Designing a nanobody against a tyrosine-rich strand surface

The target is a BACON domain-containing protein from Parabacteroides, and the binder is a nanobody, a single antibody domain that reaches its target mostly through three loops, CDR1, CDR2 and CDR3. The chemical problem is a surface of neighboring strands crowded with tyrosine and tryptophan, broken by an arginine and edged by an acid. Aromatic rings offer broad faces for packing, but they are bulky and leave little room for error. The arginine needs a partner for its positive charge, and the exposed strand backbone offers hydrogen bonds to a binder that comes close enough. A good design has to meet all of these demands in one pose.

Target sequence: MPTVYIGKSQEDYSSGSSSINAPGGNATTTLYAYTKTGTPTSYSWNAEFYGECDRWYTYPSGNRLDVSVYLNSQHYGGYLRITCAMYNGSSLIGTATYYLNVNP

Starting binder sequence: QVQLVESGGGLVQAGGSLRLSCAASGSISSLNAMGWYRQAPGKQRELVAAITDFGITHYADSVKGRFTISRDNAKNTVYLQMNSLKPGDTAVYYCNLKLWRGRSKVEYWGQGTQVTVSS

A model of the two together, with the target as the first chain:
């Protein structure tokens, strides 16, 4: 079990990725950041899209990230590279990375 | 630039209701998401609810079934109907706008409005 990770649940510590399908144009998912031990005092999320997507939004809230995406008919998708830096006070515990594939 | 102005906060007894409004003014494209975050003393700011320009909503688990987010795109205004309020809902509520400008997103925050729920 890694020191820090992102997953769909606490048990999802080894995948490092998942996919969402947007055949009707939009899709959503929820991701969580975890530490192996303890509880971070703060979380710093970042996301960047690689490929073609009309628009996407993230909604960070503590250890939780909600994601919504919209693919119009001319965009074939790609992936979001999502990171979360987790802190105890000012001390960085670690930074987790997760890949969210976005399919038409 | 863009400014966000919240209204509708105040003091209310537990079980009561409030409706928050946030009007965005300035240069606002139609590709945006609006929402509400809240922050209680000593805690991190947390998502309450969000709504995208394509009609998708997100809610914190703690408010599902009690709060409803909606928007008026013509007025660039987002609303939060808060029912069955609890003392744990006491916080400063911040309006949030995520706006696409070309290939970039820009984020704006309101100054906040206090909601206080007495027991």
């Amino acid at each position: 079990m890694p020191t820090v990770y992102i997953g769909k649940s606490q048990e999802d510590y080894s995948s490092g990725s998942s996919s969402i399908n947007a055949p009707g144009g939009n899709a959503t998912t929820t991701l969580y950041a975890y530490t192996k031990t303890g509880t971070p005092t703060s979380y710093s999320w970042n996301a960047e899209f690689y490929g073609e997507c009309d628009r996407w939004y993230t909604y960070p809230s503590g250890n939780r990230l909600d994601v919504s995406v919209y693919l119009n008919s001319q965009h074939y998708g790609g992936y979001l590279r999502i990171t979360c830096a987790m802190y105890n006070g000012s001390s960085l515990i670690g930074t987790a990375t997760y890949y969210l594939n976005v399919n038409p | 630039q863009v400014q966000l102005v919240e209204s509708g906060g105040g003091l209310v007894q537990a079980g009561g209701s409030l409706r928050l409004s946030c009007a965005a003014s300035g240069s606002i494209s139609s590709l945006n998401a609006m929402g509400w975050y809240r922050q209680a003393p000593g805690k991190q700011r947390e998502l309450v609810a969000a709504i995208t320009d394509f009609g998708i909503t997100h809610y914190a688990d703690s408010v599902k079934g009690r709060f409803t987010i909606s928007r008026d795109n013509a007025k660039n205004t987002v609303y939060l109907q808060m029912n069955s309020l609890k003392p744990g809902d006491t916080a400063v509520y911040y309006c949030n706008l995520k706006l696409w400008r070309g290939r970039s997103k820009v984020e704006y925050w309101g100054q906040g409005t206090q909601v206080t729920v007495s027991s």

Residues are numbered sequentially along each chain, not by an antibody scheme. Every structure described here, and every gain, loss or null result, is a computational estimate rather than a measurement.

In the starting model, the binder's CDR2 did much of the work. D53 formed a salt bridge with target R55 and a hydrogen bond to target Y57, F54 sat among target N26, R55, Y57, V69 and Y70, and A50 and H58 lay against target Y59. From CDR1, L31 packed on R55, A33 packed on Y57, and the backbone of N32 hydrogen-bonded to Y57. From CDR3, K98, W100 and K105 covered the stretch from R55 to Y59. Each variant below was built on the incumbent, the best design up to that point.

The first variant carried D53Y, in CDR2, and was strongly disfavored by the calculation. The incumbent's D53 paired its negative charge with the positive charge of target R55. Tyrosine has no charge to offer, which probably cost the design an anchor, and the model could no longer place the binder reliably. The incumbent stayed.

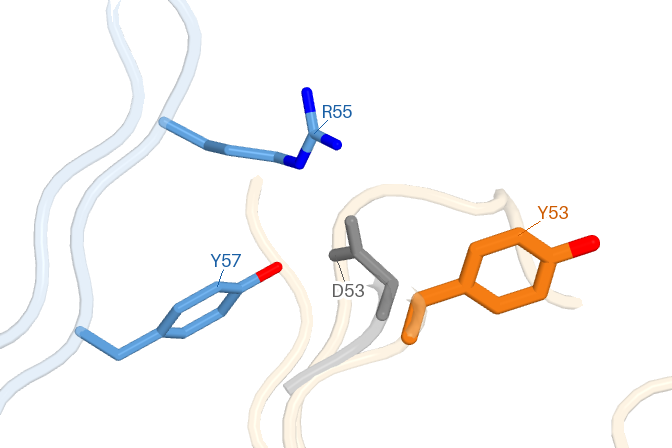
D53Y near target R55 and Y57, with the old side chain in gray, the new one in orange and the target in blue, laid onto the earlier design's pose. These views use one predicted model apiece and draw its polar contacts as dashes; only those that persist from model to model count as bonds in the text.

Next came H58Y, at the far end of CDR2. The calculation strongly disfavored it too, and the starting design was kept. H58 had packed on target T28, Y59 and D66. Tyrosine is larger and, unlike histidine, cannot carry a positive charge beside the acid D66, which may be why no dependable placement emerged.

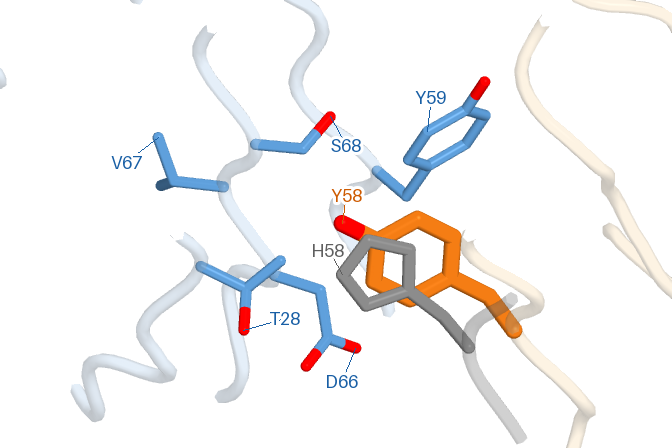
H58Y beside target T28, Y59, D66, V67 and S68.

N32D, in CDR1, was disfavored by the calculation, though less severely. N32 had used its backbone, not its side chain, to hydrogen-bond to target Y57. With aspartate that bond was gone and only faint contact with R55 and Y57 remained. Elsewhere L47 lost its backbone bond to S61 and D53 its packing on R55, while H58 gained a hydrogen bond to D66. The added negative charge may have disturbed the loop, but the contacts do not show how. The incumbent was unchanged.

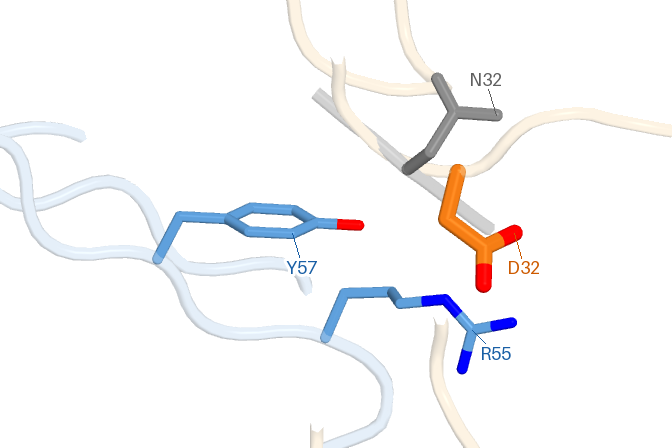
N32D near target R55 and Y57.

The next variant paired two CDR2 mutations, F54P and Y59L, and was strongly disfavored by the calculation. F54 had filled a largely aromatic patch of the target, while the binder's own Y59 had only grazed target R64. Proline is smaller than phenylalanine and has no aromatic ring, so F54P is a plausible culprit, but the two were never separated. The pair was dropped.

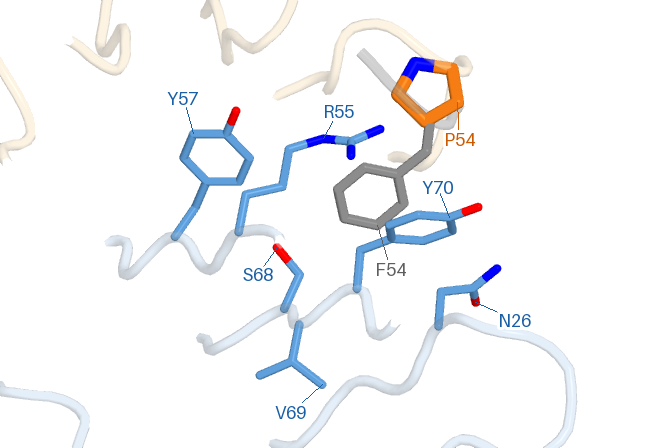
F54P near target N26, R55, Y57, S68, V69 and Y70, laid onto the earlier design's pose.

A50I, at the start of CDR2, was also strongly disfavored by the calculation. A50 is a small side chain lying against target Y59. Isoleucine keeps the greasy character but adds bulk, and the likely problem is a lack of space. No trustworthy pose came back, and the incumbent held.

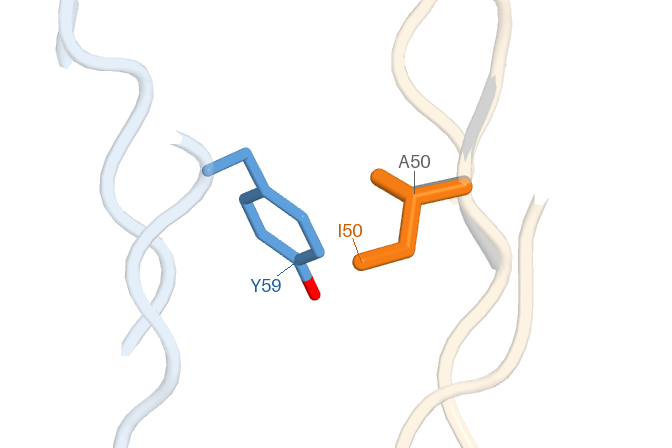
A50I against target Y59, laid onto the earlier design's pose.

A33F put a large ring into CDR1, where a methyl group had packed on target Y57. It was strongly disfavored by the calculation. Aromatic packing on a tyrosine sounds attractive, but size probably outweighed it here, since the binder lost its well-defined placement. The design did not change.

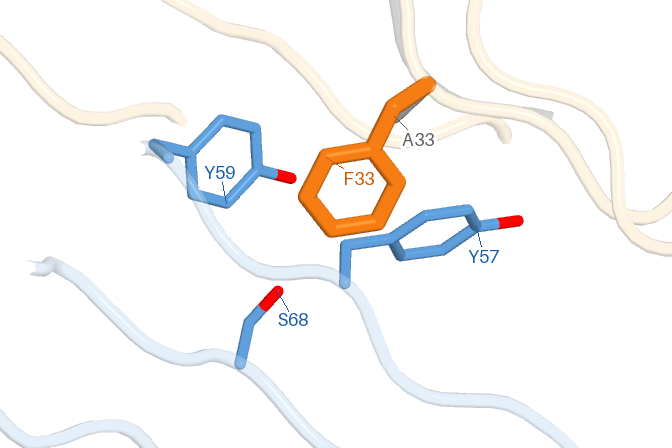
A33F near target Y57, Y59 and S68, laid onto the earlier design's pose.

Two mutations then came together: L31F in CDR1 and T52L in CDR2. The calculation strongly disfavored the pair. L31 had packed on target R55 and T52 on target Y57. Both replacements are hydrophobic, and T52L also gives up a hydroxyl, but the result cannot be assigned to either one. Neither was carried forward.

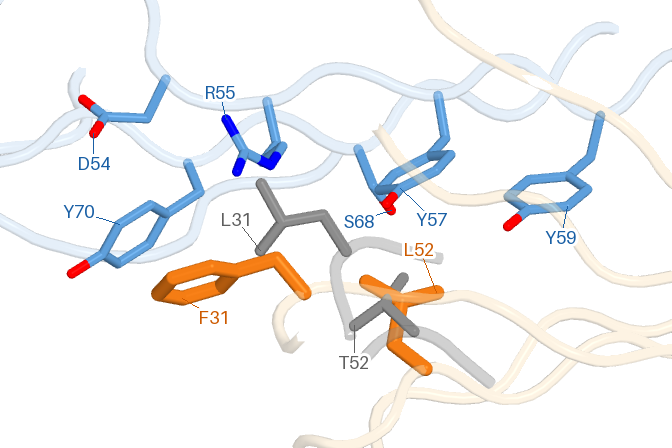
L31F and T52L near target D54, R55, Y57, Y59, S68 and Y70.

N32L returned to the CDR1 position already tried as aspartate, and was strongly disfavored by the calculation. The backbone bond to target Y57 does not directly require an asparagine side chain, yet both an acid and a greasy residue did poorly. A neutral, polar side chain may help this loop keep its shape, though the contacts cannot confirm it. The incumbent remained.

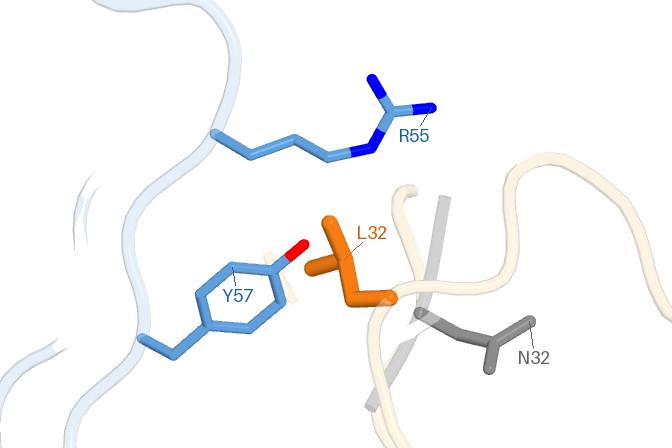
N32L near target R55 and Y57.

L31Y, tested alone, was favored by the calculation and became the new incumbent. Leucine had packed on target R55, and tyrosine did the same, so the contacts hardly explain the gain. One inference is that an aromatic ring with a polar hydroxyl suits a charged arginine better than a purely greasy chain does.

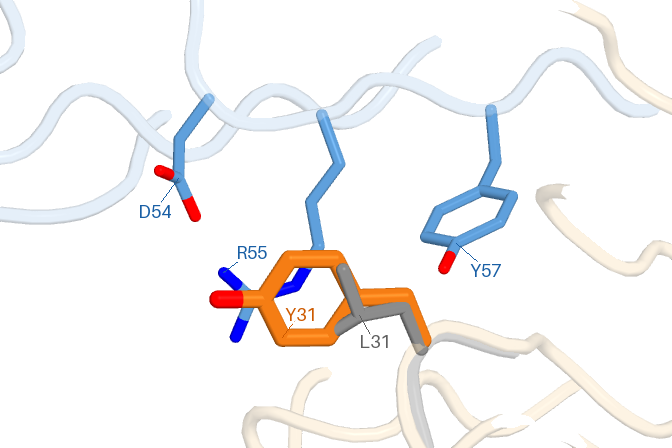
L31Y near target D54, R55 and Y57.

With Y31 in place, A50Y tested a different large residue at the start of CDR2. It was strongly disfavored by the calculation. As with isoleucine, the small alanine against target Y59 was replaced by something much bigger, and the modelled placement became unreliable. Crowding fits both results. The incumbent kept A50.

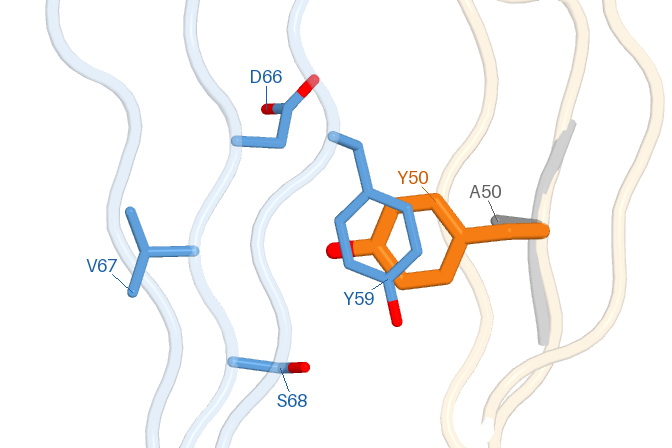
A50Y near target Y59, D66, V67 and S68, laid onto the earlier design's pose.

K105Y, in CDR3, was favored by the calculation and was carried forward. The lysine had packed on target W56 and hydrogen-bonded to its backbone. The tyrosine packed on both W56 and Y57, and its side chain hydrogen-bonded to T58 and to the T58 backbone. An aromatic ring with a hydroxyl can do both jobs, which plausibly suits this stretch. K98 and W100 also gained backbone hydrogen bonds, to T58 and D54.

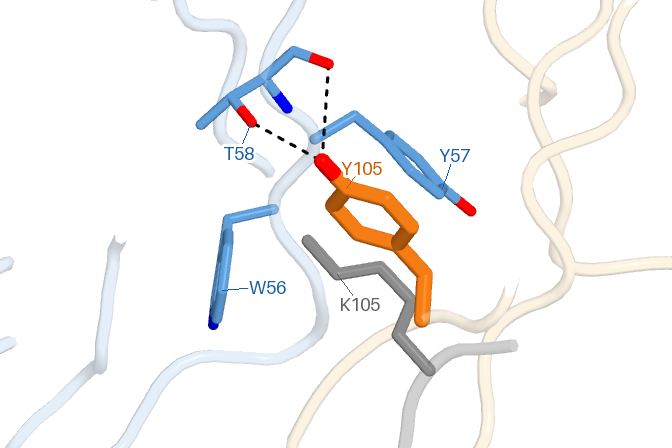
K105Y near target W56, Y57 and T58.

F54L kept a hydrophobic residue in CDR2 but removed the ring, and was disfavored by the calculation. Phenylalanine had reached N26, R55, Y57, S68, V69 and Y70 on the target; leucine kept only R55 and Y70. The smaller side chain probably filled the patch less well, and D53 lost its packing on R55 and its hydrogen bond to Y57. F54 stayed.

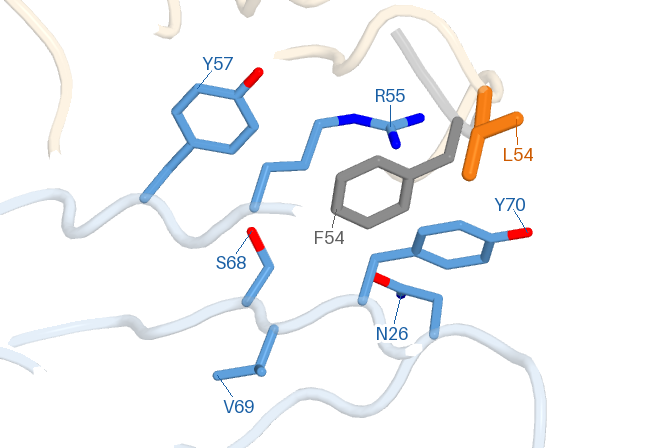
F54L near target N26, R55, Y57, S68, V69 and Y70.

Another pair followed, T52P in CDR2 with Y105H in CDR3, and the calculation was neutral, neither favoring nor disfavoring it. P52 still packed on target Y57. H105 still packed on W56 and Y57 and bonded to the T58 backbone, losing only the bond to the T58 side chain. Keeping most of the contacts fits a neutral result, although offsetting effects cannot be ruled out. The incumbent was retained.

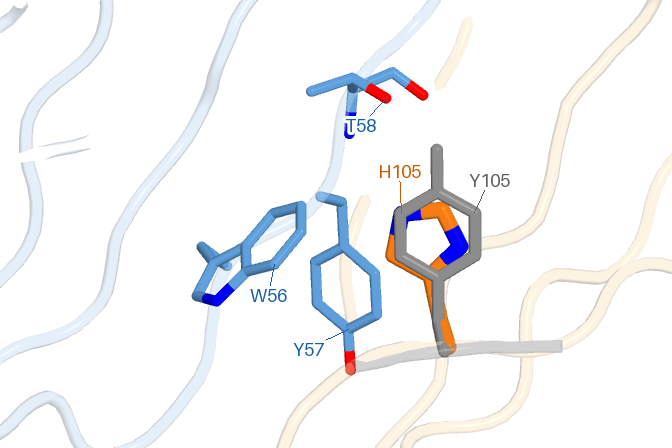
Y105H near target W56, Y57 and T58.

F54D replaced the CDR2 ring with an acid, and was strongly disfavored by the calculation. D54 did form a salt bridge with target R55, but the broad packing of F54 disappeared, and D53 lost its packing on R55 and its hydrogen bond to Y57. In this setting the new charge pair apparently did not repay the lost hydrophobic contact. The mutation was not kept.

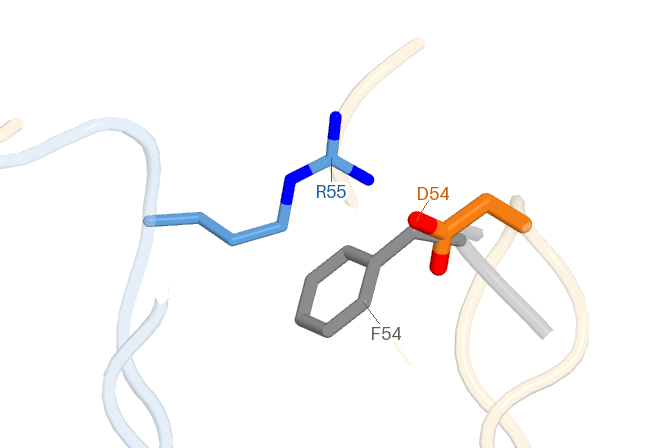
F54D near target R55, with the old binder laid onto the new pose.

K98R and Y105K, both in CDR3, were tried together and strongly disfavored by the calculation. K98 had packed on target Y57 and Y59 and bonded to the T58 backbone, and Y105 had covered W56 and Y57. The model found no firm placement. Y105K on its own would only restore the previous incumbent, which did have a settled pose, so suspicion falls on K98R, alone or in combination. Arginine is bulkier than lysine, which may matter here. Neither mutation was adopted.

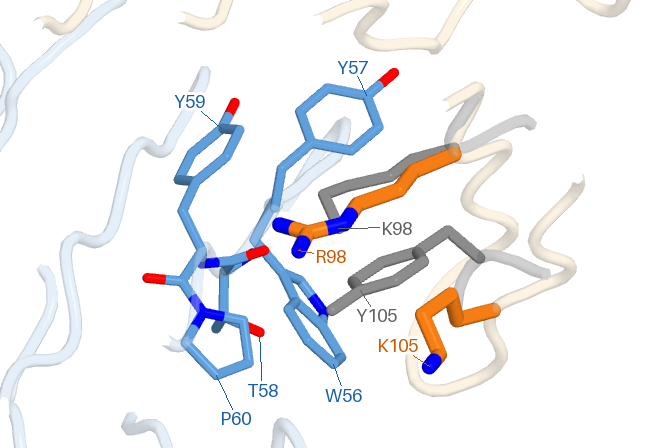
K98R and Y105K near target W56, Y57, T58, Y59 and P60, laid onto the earlier design's pose.

F54D then came back alongside A33S in CDR1, and this pair was favored by the calculation and became the incumbent. The binder shifted on the target. D54 again formed a salt bridge with R55, while S33 had no steady contact of its own. Y31 now packed on Y57 and hydrogen-bonded to the W56 backbone, and framework Y37 bonded to the P60 backbone. The N32 backbone bond to Y57 was lost. F54D alone had fared badly, so the benefit depended on the combination. The small, polar serine may have helped the new pose, but A33S was never tested alone.

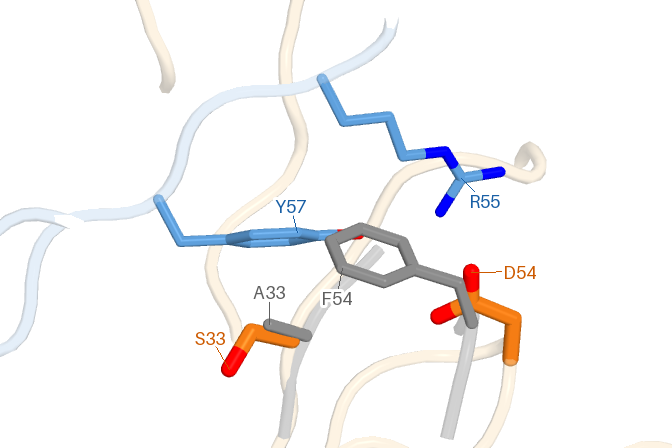
F54D and A33S near target R55 and Y57, with the old binder laid onto the new pose.

K98Y was tested in this shifted pose, where K98 packed on target P60. It was disfavored by the calculation, even though Y98 packed on Y57 and T58 and bonded to the backbones of W56 and T58. Y31 lost its contacts with W56 and Y57, and Y37 its bond to P60. The larger ring seemingly won local contacts at its neighbors' expense. K98 was kept.

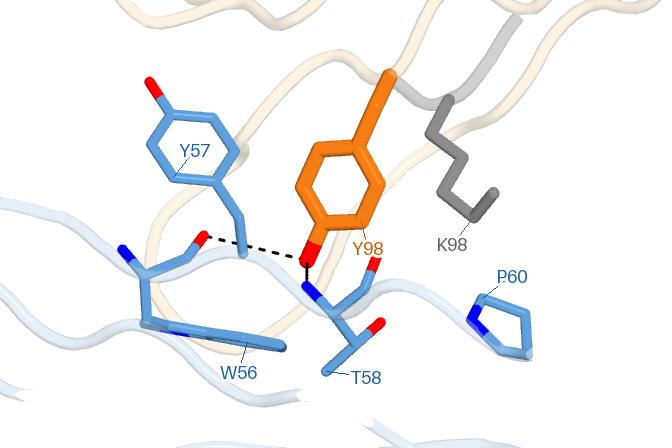
K98Y near target W56, Y57, T58 and P60.

W100L, at the center of CDR3, was disfavored by the calculation. Tryptophan had packed on target W56 and Y57 and hydrogen-bonded to the W56 backbone. Leucine still packed there and on R55, but its side chain cannot form hydrogen bonds, which probably contributed. Y31 and Y37 again lost the contacts gained with the shifted pose. W100 stayed.

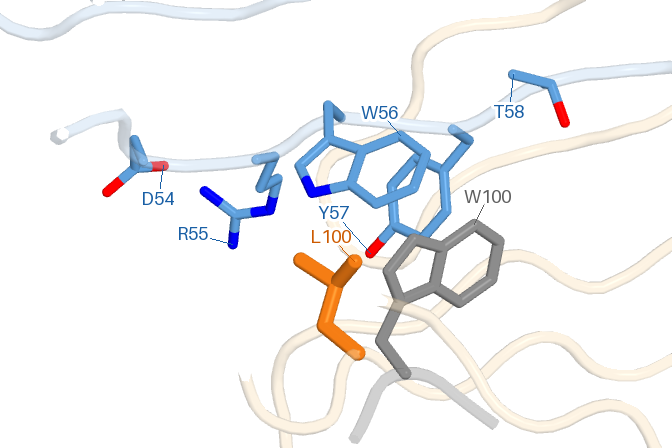
W100L near target D54, R55, W56, Y57 and T58.

The overall best design was therefore the incumbent carrying L31Y, A33S, F54D and K105Y, which the calculation strongly favored over the starting binder.

Final binder sequence: QVQLVESGGGLVQAGGSLRLSCAASGSISSYNSMGWYRQAPGKQRELVAAITDDGITHYADSVKGRFTISRDNAKNTVYLQMNSLKPGDTAVYYCNLKLWRGRSYVEYWGQGTQVTVSS

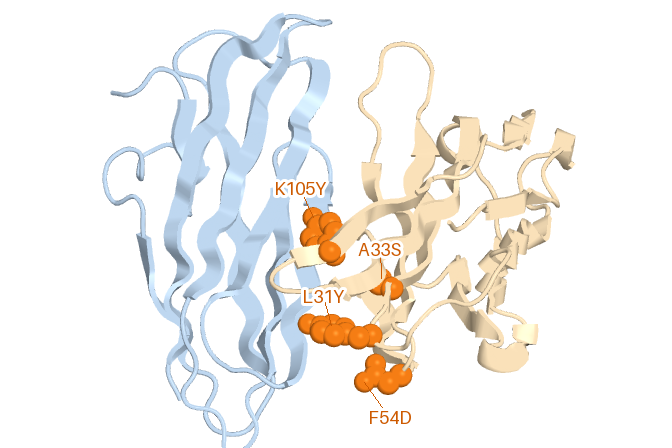
The whole final complex, with the target in pale blue, the binder in pale orange and the side chains that differ from the start as orange spheres.

What does this target want from a binder? The predictions favor negative charge facing target R55, supplied in the final model by D53 and D54. D53Y failed in the original pose, while F54D helped only alongside A33S; without that partner, the aromatic F54 was preferred. They favor tyrosine at 31, beside R55, Y57 and the W56 backbone, and an aromatic residue at 105 against W56, where tyrosine outranked lysine and histidine was tolerated in a neutral pair. W100 should stay a tryptophan, able both to pack and to hydrogen-bond.

Other positions call for restraint. Position 50 should stay small against Y59, since isoleucine and tyrosine both failed. Position 33 should probably stay small too: phenylalanine failed, and serine was favored only together with F54D. Lysine is the safest choice at 98, histidine at 58 near Y59 and D66, and asparagine at 32, although 32 and 58 were tested only before the pose shifted. Position 52 remains unsettled, because it was changed only in pairs. The broader lesson is to avoid adding bulk where the binder already fits closely, and to judge a new contact by what its neighbors lose.